Designing a minibinder against a Vibrio HIT family protein

Target sequence: LRCSPLNRALCLIWKWSVVMVVFEDDNFMVSPCRSCNIPGYLIVECKDAISSLSQLSVDAQKDLGVLLALLESAVTKTLSPEQVYCARFGESGGNLHFHVFPRSTVVTEQYLEYFPTQEALIHGPILFDWAREYYKVETKTLSQEVIVAADSVIDYLATT

Starting binder sequence: GSEKLIVPQDELQDVLDDLQDYYSERVGDDEDVRIEVRRVRLRDGDDDNYYLIEIDVDDKDYQ

Here is the predicted structure of the unmutated complex.
């Protein structure tokens, strides 16, 4: 891909990233997912270039557990989702990271328009994958709704 | 080089959009632009939200 005016937009998508920092300590940084317009969807990323849980020190492993629980509480309090998913896959490579994903009423109602047979029991992994595609953003910028949710989480963390 | 801005809450989205437009014309094929946004307090006890925007342009061809 050569960078002409049209190709510049494509190159920028590949080379441009915005990270709004919701939480940071020596080991981890937490920020909204950049590829999806899903308010309150947070990524917990290890700052060191490691790819597995066993590569963390024992103290960092313990800190991660506490952090994930804290973020679940923050997302629950600020967005009142029907569920909070915590997931790690690792297929895309890069640093070890976890997803903290709010299954909100809005997302669930939209999902059920496409998967109405799941009204009695949501298939979490299917919803999670579907939502990331359905709310995908091409520019990898942060919408106002994502920023507002991130601020509410920051407010919660500041009081805890 | 890194650059820094401080903006109030009601300007954050517009500034991020402007930065994307600005750097879209200035980033070469071999450069990465990373923007970090941190909420900050300008004064102790200040109720207004401000955001420190740190911009880092990194040249991939050079290291």
């Amino acid at each position: 891909l050569r960078c002409s005016p049209l190709n510049r937009a494509l190159c920028l998508i590949w080379k441009w990233s915005v990270v709004m920092v919701v939480f940071e300590d020596d080991n981890f940084m937490v920020s909204p997912c950049r590829s999806c317009n899903i308010p309150g969807y947070l990524i917990v990323e290890c700052k060191d270039a490691i790819s597995s849980l066993s590569q963390l020190s024992v103290d960092a492993q313990k800190d991660l557990g506490v952090l994930l629980a804290l973020l679940e509480s923050a997302v629950t309090k600020t967005l009142s989702p029907e569920q909070v998913y915590c997931a790690r896959f690792g297929e895309s490579g890069g640093n070890l990271h976890f997803h903290v994903f709010p299954r909100s009423t809005v997302v669930t109602e939209q999902y059920l328009e496409y998967f109405p047979t799941q009204e009695a029991l949501i298939h979490g992994p299917i919803l999670f994958d579907w939502a990331r595609e359905y709310y995908k953003v091409e520019t990898k910028t942060l919408s106002q709704e994502v920023i507002v949710a991130a601020d509410s989480v920051i407010d919660y963390l500041a009081t805890t | 080089g890194s650059e820094k801005l401080i903006v109030p809450q009601d300007e954050l989205q517009d500034v991020l959009d402007d930065l994307q437009d600005y750097y879209s014309e200035r980033v070469g094929d071999d450069e990465d632009v990373r923007i970090e946004v941190r909420r900050v307090r300008l004064r102790d006890g200040d109720d207004d939200n401000y955001y420190l925007i740190e911009i880092d342009v990194d040249d991939k061809d050079y290291q």

All structures and binding effects here are computed predictions, not measurements.

1. Problem: The starting binder is the first reference. Its helical Leu16 and Gln20 rest on target Val18 and Trp16, respectively, while Arg34 in strand 2 grazes the target. Is the L16M, Q20E, R34T variant predicted to bind more tightly or more loosely? Solution: Much more loosely, so it is dropped. Met16 and Glu20 keep the old contacts and reach target Thr141, and Glu20 hydrogen-bonds to Thr139 and the Lys140 backbone. These additions do not explain the decline.

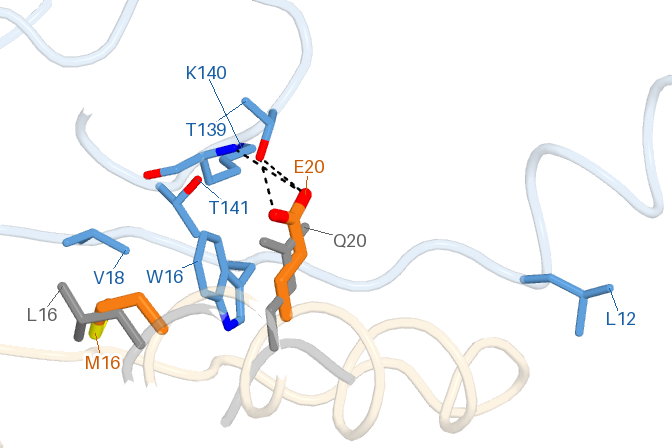
Q20E and L16M near target Trp16, Val18 and Thr139 to Thr141, with old side chains gray, new ones orange and target residues blue. Throughout, dashed lines are the polar contacts of just the one model drawn; the text goes by what most predictions agree on, which may be fewer bonds.

2. Problem: Binder Glu36 brushes target Val19 and Met29, and binder Arg39 forms salt bridges with Asp151 and Asp155. What is the predicted effect of E36L with R39K on binding? Solution: Negative, so the reference stays. Leu36 packs against target Val19, and Lys39 keeps both bridges, but binder Tyr51 shifts its packing from Asp151 to Met20. Arginine's broader charged head may suit the paired aspartates better.

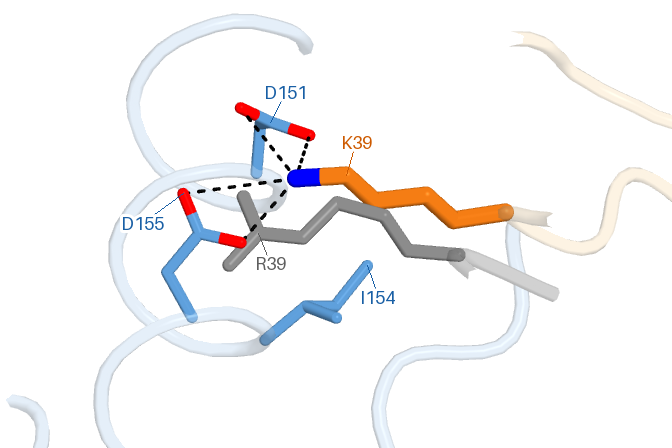
R39K beside target Asp151, Ile154 and Asp155.

3. Problem: Binder Gln13 hydrogen-bonds to the backbone of target Leu142, loop residue Gly28 bonds through its backbone to Lys15, and Arg39 bridges the two aspartates. What consequence do Q13N, G28P and R39Y have for modelled binding? Solution: It becomes far weaker, with no reliable placement on the target, and the variant is discarded. Tyrosine cannot form the salt bridges, and proline may distort the loop.

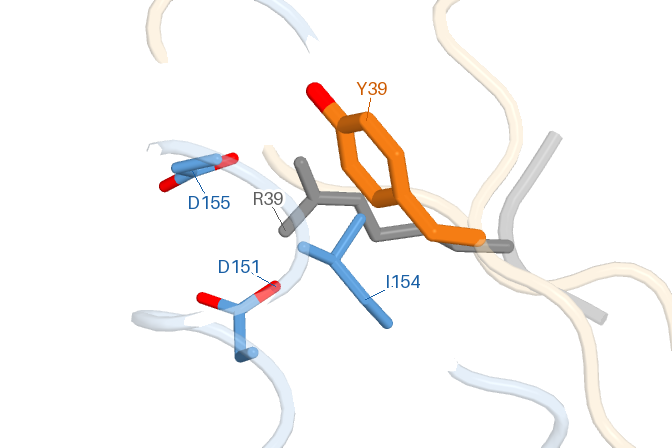
R39Y with target Asp151, Ile154 and Asp155.

4. Problem: On the binder's helix, Gln13 bonds to target Leu142 and Gln20 lies against Trp16, while Arg34 on the strand makes only glancing contacts. Do Q13L, Q20R and R34E tighten or loosen predicted binding? Solution: They tighten it, and this becomes the reference. Leu13 packs against target Gln144 and Ile147, Arg20 stays on Trp16, and Glu34 grazes Ser17. Covering nonpolar Ile147 plausibly outweighs the lost hydrogen bond, though no replacement is tested alone.

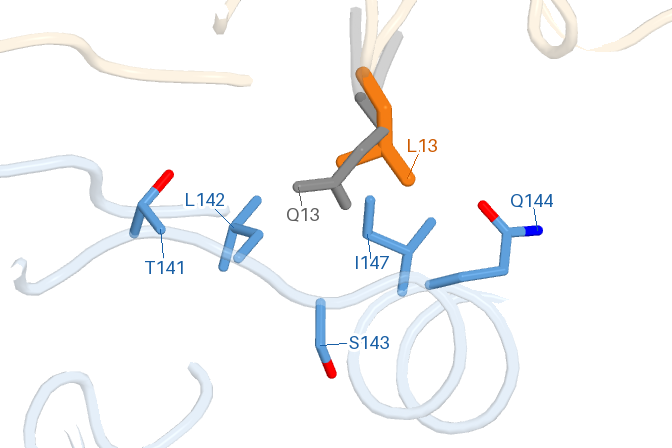
Q13L beside target Leu142, Gln144 and Ile147.

5. Problem: Binder Leu12 packs against target Ile147, Tyr23 skims Trp16, and Arg38 lies on Val21 while pairing with Glu24. What is the computed effect of L12A, Y23F and R38H on binding? Solution: Strongly negative, so none is kept. Phe23 settles on target Trp16, but Ala12 loses its contact and His38 retains only Val21. Losing both a hydrophobic contact and a salt bridge probably costs more than the ring gains.

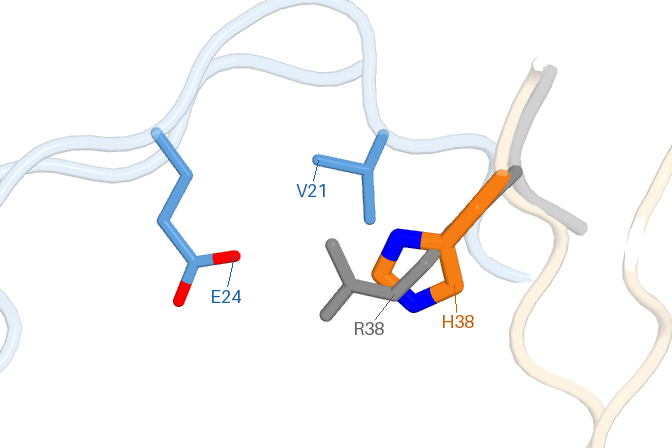
R38H with target Val21 and Glu24.

6. Problem: Binder Asp32 rests against target Lys15, while Ser24 and Asp48 have no lasting contacts. What consequence do S24A, D32E and D48R have for predicted binding? Solution: Essentially none, and the reference stands. Ala24 reaches target Trp14, Glu32 eases away from Lys15, Arg48 stays clear, and binder Gln9 loses its hydrogen bond to Asp151. Small gains and losses may cancel.

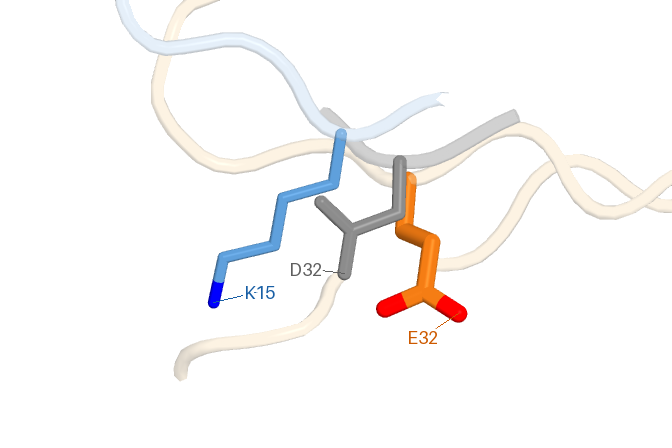
D32E next to target Lys15.

7. Problem: Binder Val33 pairs its backbone with target Lys15 and Ser17 and leans on Trp16, while Arg38 contacts Val21 and Glu24. Is the V33Y, R38K variant expected to be a tighter or a looser binder? Solution: Far looser, so it is set aside. The contacts offer little explanation, since these all survive and Tyr33 adds packing on target Lys15. Valine may fit the paired strand better, or lysine may be a poorer partner for Glu24.

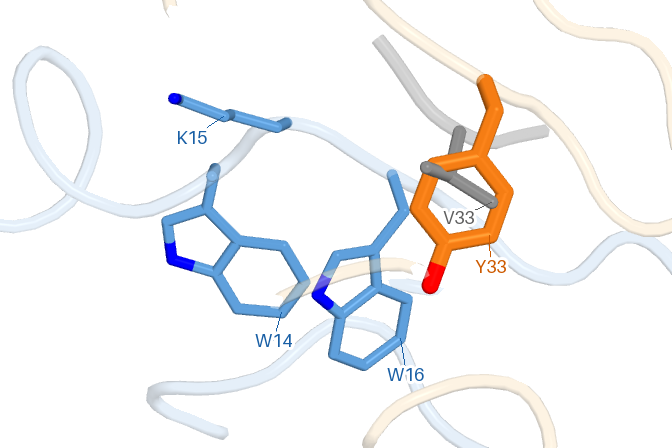
V33Y among target Trp14, Lys15 and Trp16.

8. Problem: Binder Ile35 packs against target Trp16 and Val18, with backbone bonds to Ser17 and Val19, while Ser24 and Asp58 make no stable contact. What is the predicted effect of S24L, I35A and D58R on binding? Solution: Positive, giving a new reference. Leu24 nestles against target Leu12, Lys15 and Trp16. Ala35 gives up only Val18, and Arg58 remains off the interface. Binder Glu34 also gains a salt bridge with target Arg34. Leucine covering a largely nonpolar patch is a likely contributor.

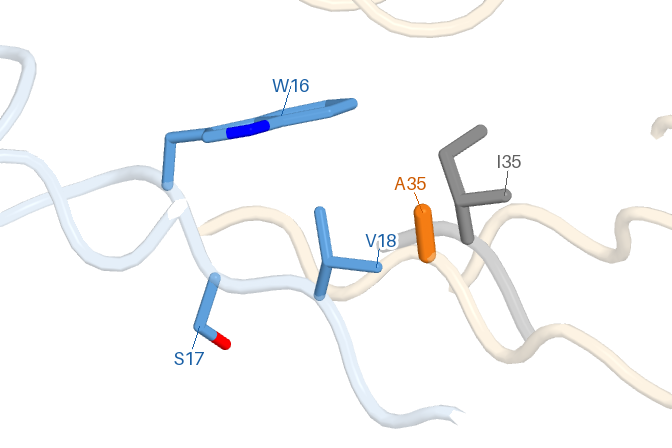
I35A facing target Trp16, Ser17 and Val18.

9. Problem: Binder Leu24 sits on target Leu12, Lys15 and Trp16, Asp29 brushes Leu1, Arg2 and Lys15, and Tyr51 in strand 3 packs against and hydrogen-bonds to Asp151. What consequence do L24V, D29L and Y51G have for modelled binding? Solution: It weakens greatly, leaving no dependable bound arrangement, so the reference holds. Valine may be too short for the patch, and glycine removes Tyr51's ring and hydroxyl while possibly destabilizing the strand.

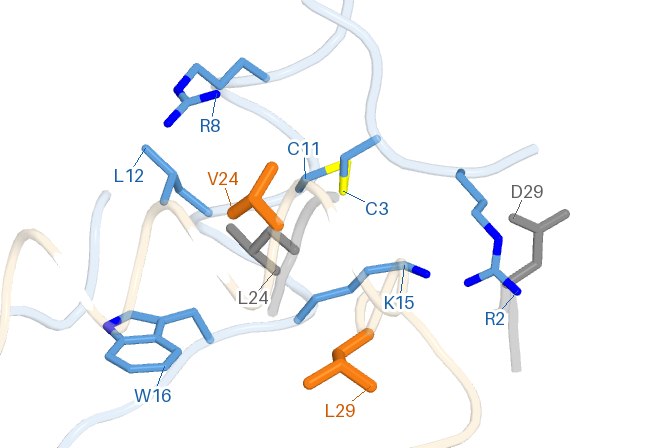
L24V and D29L overlaid on the reference's pose, near target Arg2, Cys3, Leu12, Lys15 and Trp16.

10. Problem: Binder Arg20, Leu24 and Ala35 all touch target Trp16. Do R20Q, L24S and A35I, which restore the starting residues, give tighter or looser predicted binding? Solution: Much looser, so they are not adopted. Gln20 still touches target Trp16 and Ile35 regains Val18, but Ser24 leaves its patch uncovered, and binder Glu34 loses its salt bridge. This supports the value of Leu24 without isolating it.

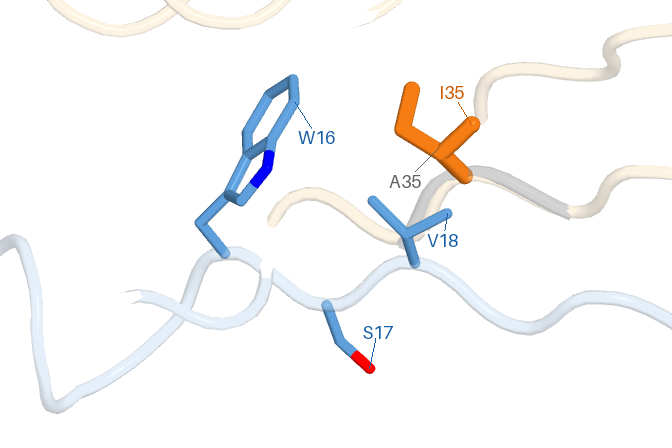
A35I beside target Trp16, Ser17 and Val18.

11. Problem: In the binder's loops, Asn49 grazes target Asp151, and Lys60 grazes Trp14 and Lys15. What is the computed effect of N49I with K60Y on binding? Solution: Positive, and both are carried forward. Neither new side chain holds a target contact, so the benefit appears indirect. Binder Asp29 gains backbone hydrogen bonds to target Leu1 and Lys15, and Glu31 gains one to Lys15. Removing a positive charge near Lys15 may help this region settle.

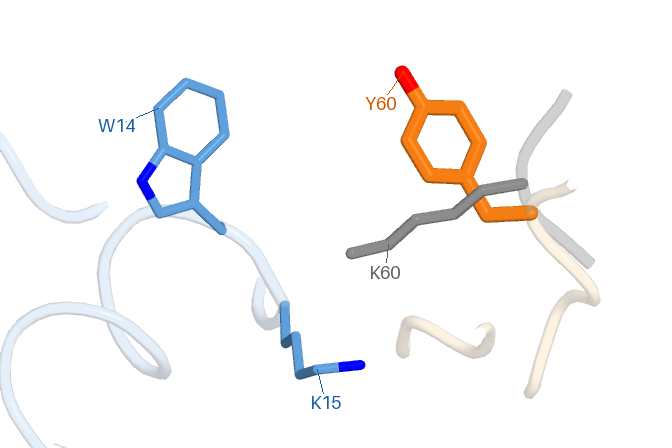
K60Y with target Trp14 and Lys15.

12. Problem: Binder Leu13 lies on target Gln144 and Ile147, Arg38 pairs with Glu24, and Tyr51 bonds to Asp151. What consequence do L13I, R38W and Y51E have for predicted binding? Solution: It becomes much weaker, with no trustworthy docked structure, and the variant is dropped. Tryptophan cannot make the salt bridge, and Glu51 would put a negative charge beside target Asp151. Either could be responsible, as could isoleucine's different shape.

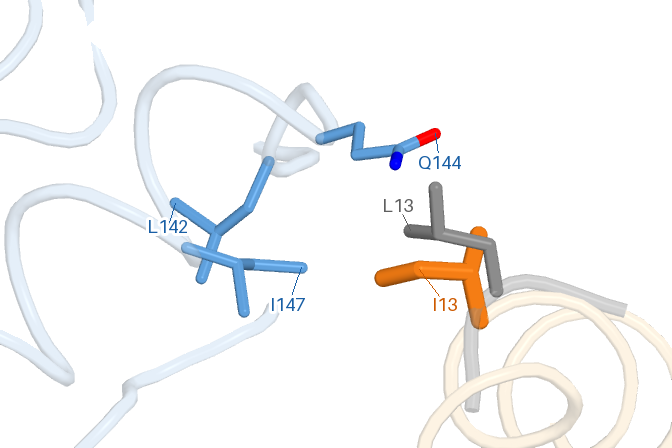
L13I overlaid on the reference's pose, with target Leu142, Gln144 and Ile147.

13. Problem: Binder Gln9 skims target Asp151. Asp29 bonds to the Leu1 backbone and rests on Arg2, and both Asp29 and Glu31 make backbone bonds to Lys15. Is the Q9M, D29L, E31A variant predicted to bind more tightly or more loosely? Solution: More loosely, so the reference remains. Leu29 trades target Leu1 and Arg2 for Cys3, Arg8 and Leu12, Ala31 loses its bond, and Met9 finds no partner. Binder Asp21 also loses a salt bridge to target Arg8. This basic region probably prefers acidic neighbors.

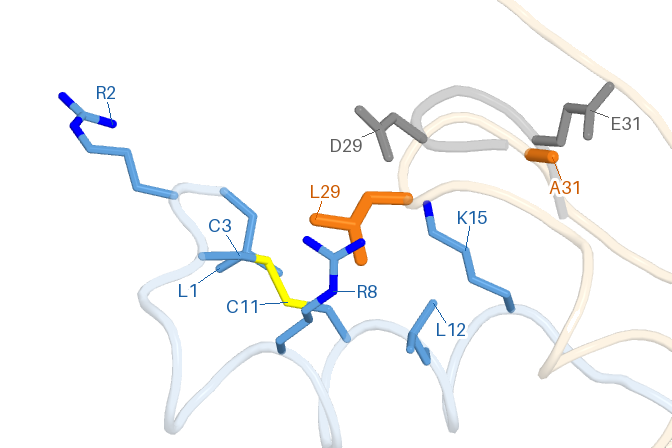
D29L and E31A near target Leu1, Arg2, Cys3, Arg8, Leu12 and Lys15.

14. Problem: Binder Asp21 pairs with target Arg8, Val37 packs against Met20, and Arg38 pairs with Glu24. What is the modelled effect of D21V, V37A and R38Q on binding? Solution: Negative, and none is retained. Both salt bridges disappear. Ala37 keeps its backbone bonds to target Val19 and Val21 but no longer reaches Met20. Strand pairing alone seems unable to make up for the lost side-chain contacts.

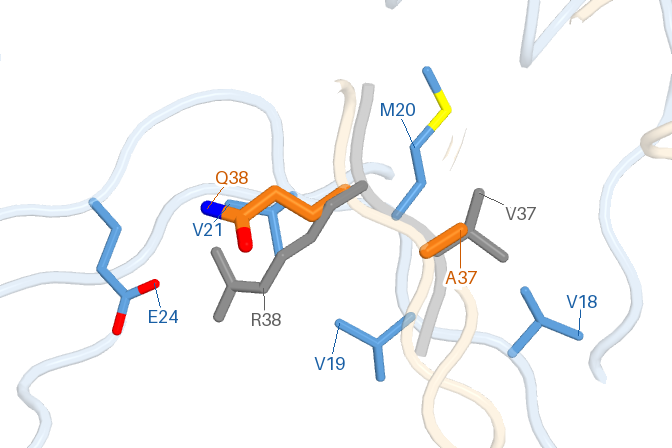
V37A and R38Q along target Val19, Met20, Val21 and Glu24.

15. Problem: Binder Arg38, Arg39 and Tyr51 together engage target Glu24, Asp151 and Asp155. What consequence do R38G, R39K and Y51F have for predicted binding? Solution: It falls sharply, no convincing complex emerges, and the reference is unchanged. Glycine removes a charge and phenylalanine removes a hydrogen-bonding hydroxyl. Since Lys39 kept its salt bridges in variant 2, it is unlikely to be the sole cause.

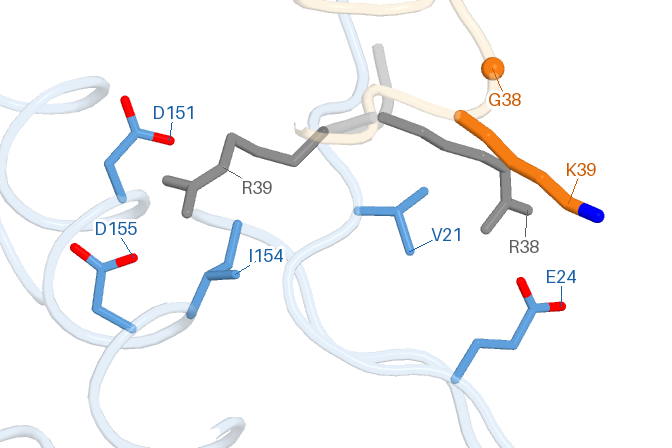
R39K and R38G overlaid on the reference's pose, with target Val21, Glu24, Asp151, Ile154 and Asp155.

16. Problem: Binder Leu16 and Leu19 lightly touch target Trp16, Leu16 also grazes Val18, and Glu36 rests on Val21. Do L16A, L19F and E36R tighten or loosen predicted binding? Solution: They loosen it and are not kept. Phe19 packs against target Trp16 and Arg36 stays on Val21, but binder Arg20 loses target Leu12 and binder Asp21 loses Arg8. Changing the size of these helical side chains may shift the helix.

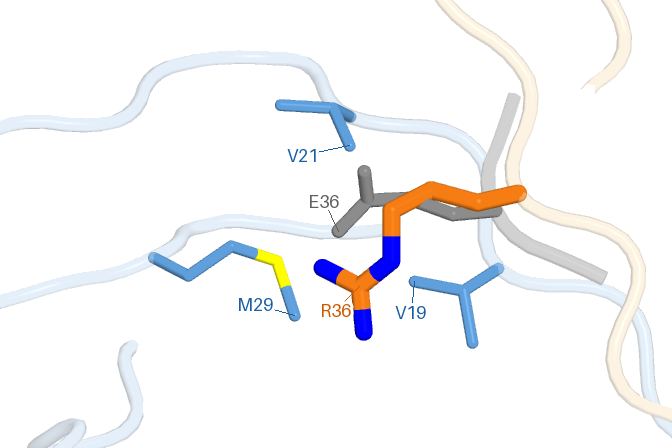
E36R near target Val19, Val21 and Met29.

The best design overall is variant 11, predicted to bind far better than the start. It carries Q13L, Q20R, S24L, R34E, I35A, N49I, D58R and K60Y.

Final binder sequence: GSEKLIVPQDELLDVLDDLRDYYLERVGDDEDVEAEVRRVRLRDGDDDIYYLIEIDVRDYDYQ

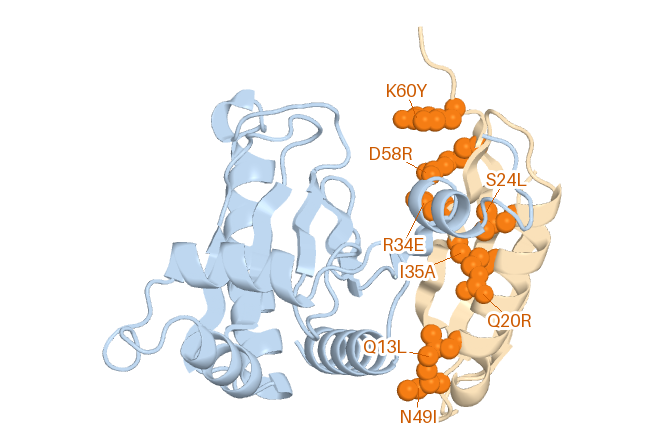
The final complex, with the target pale blue, the binder pale orange and side chains that differ from the start as orange spheres.

The predictions favor a binder whose strand pairs with target Lys15 to Val21 through the backbones of positions 33, 35 and 37, with compact nonpolar side chains there. They also favor leucines on the binder's helix: at 12 and 13 against target Ile147, and at 24 over target Leu12, Lys15 and Trp16.

Around this core, the predictions favor complementary charges. Binder Arg38 meets target Glu24, and binder Arg39 meets Asp151 and Asp155, with Tyr51 offering a hydroxyl to Asp151. Acidic binder residues at 21 and 34 meet target Arg8 and Arg34, respectively, and those at 29 and 31 lie beside Lys15.

Avoid shrinking binder Leu12 or Leu24, putting a bulky ring at 33, stripping those acidic groups, or replacing Arg38, Arg39 or Tyr51, even conservatively. Because the replacements come in groups, each of these preferences is an inference.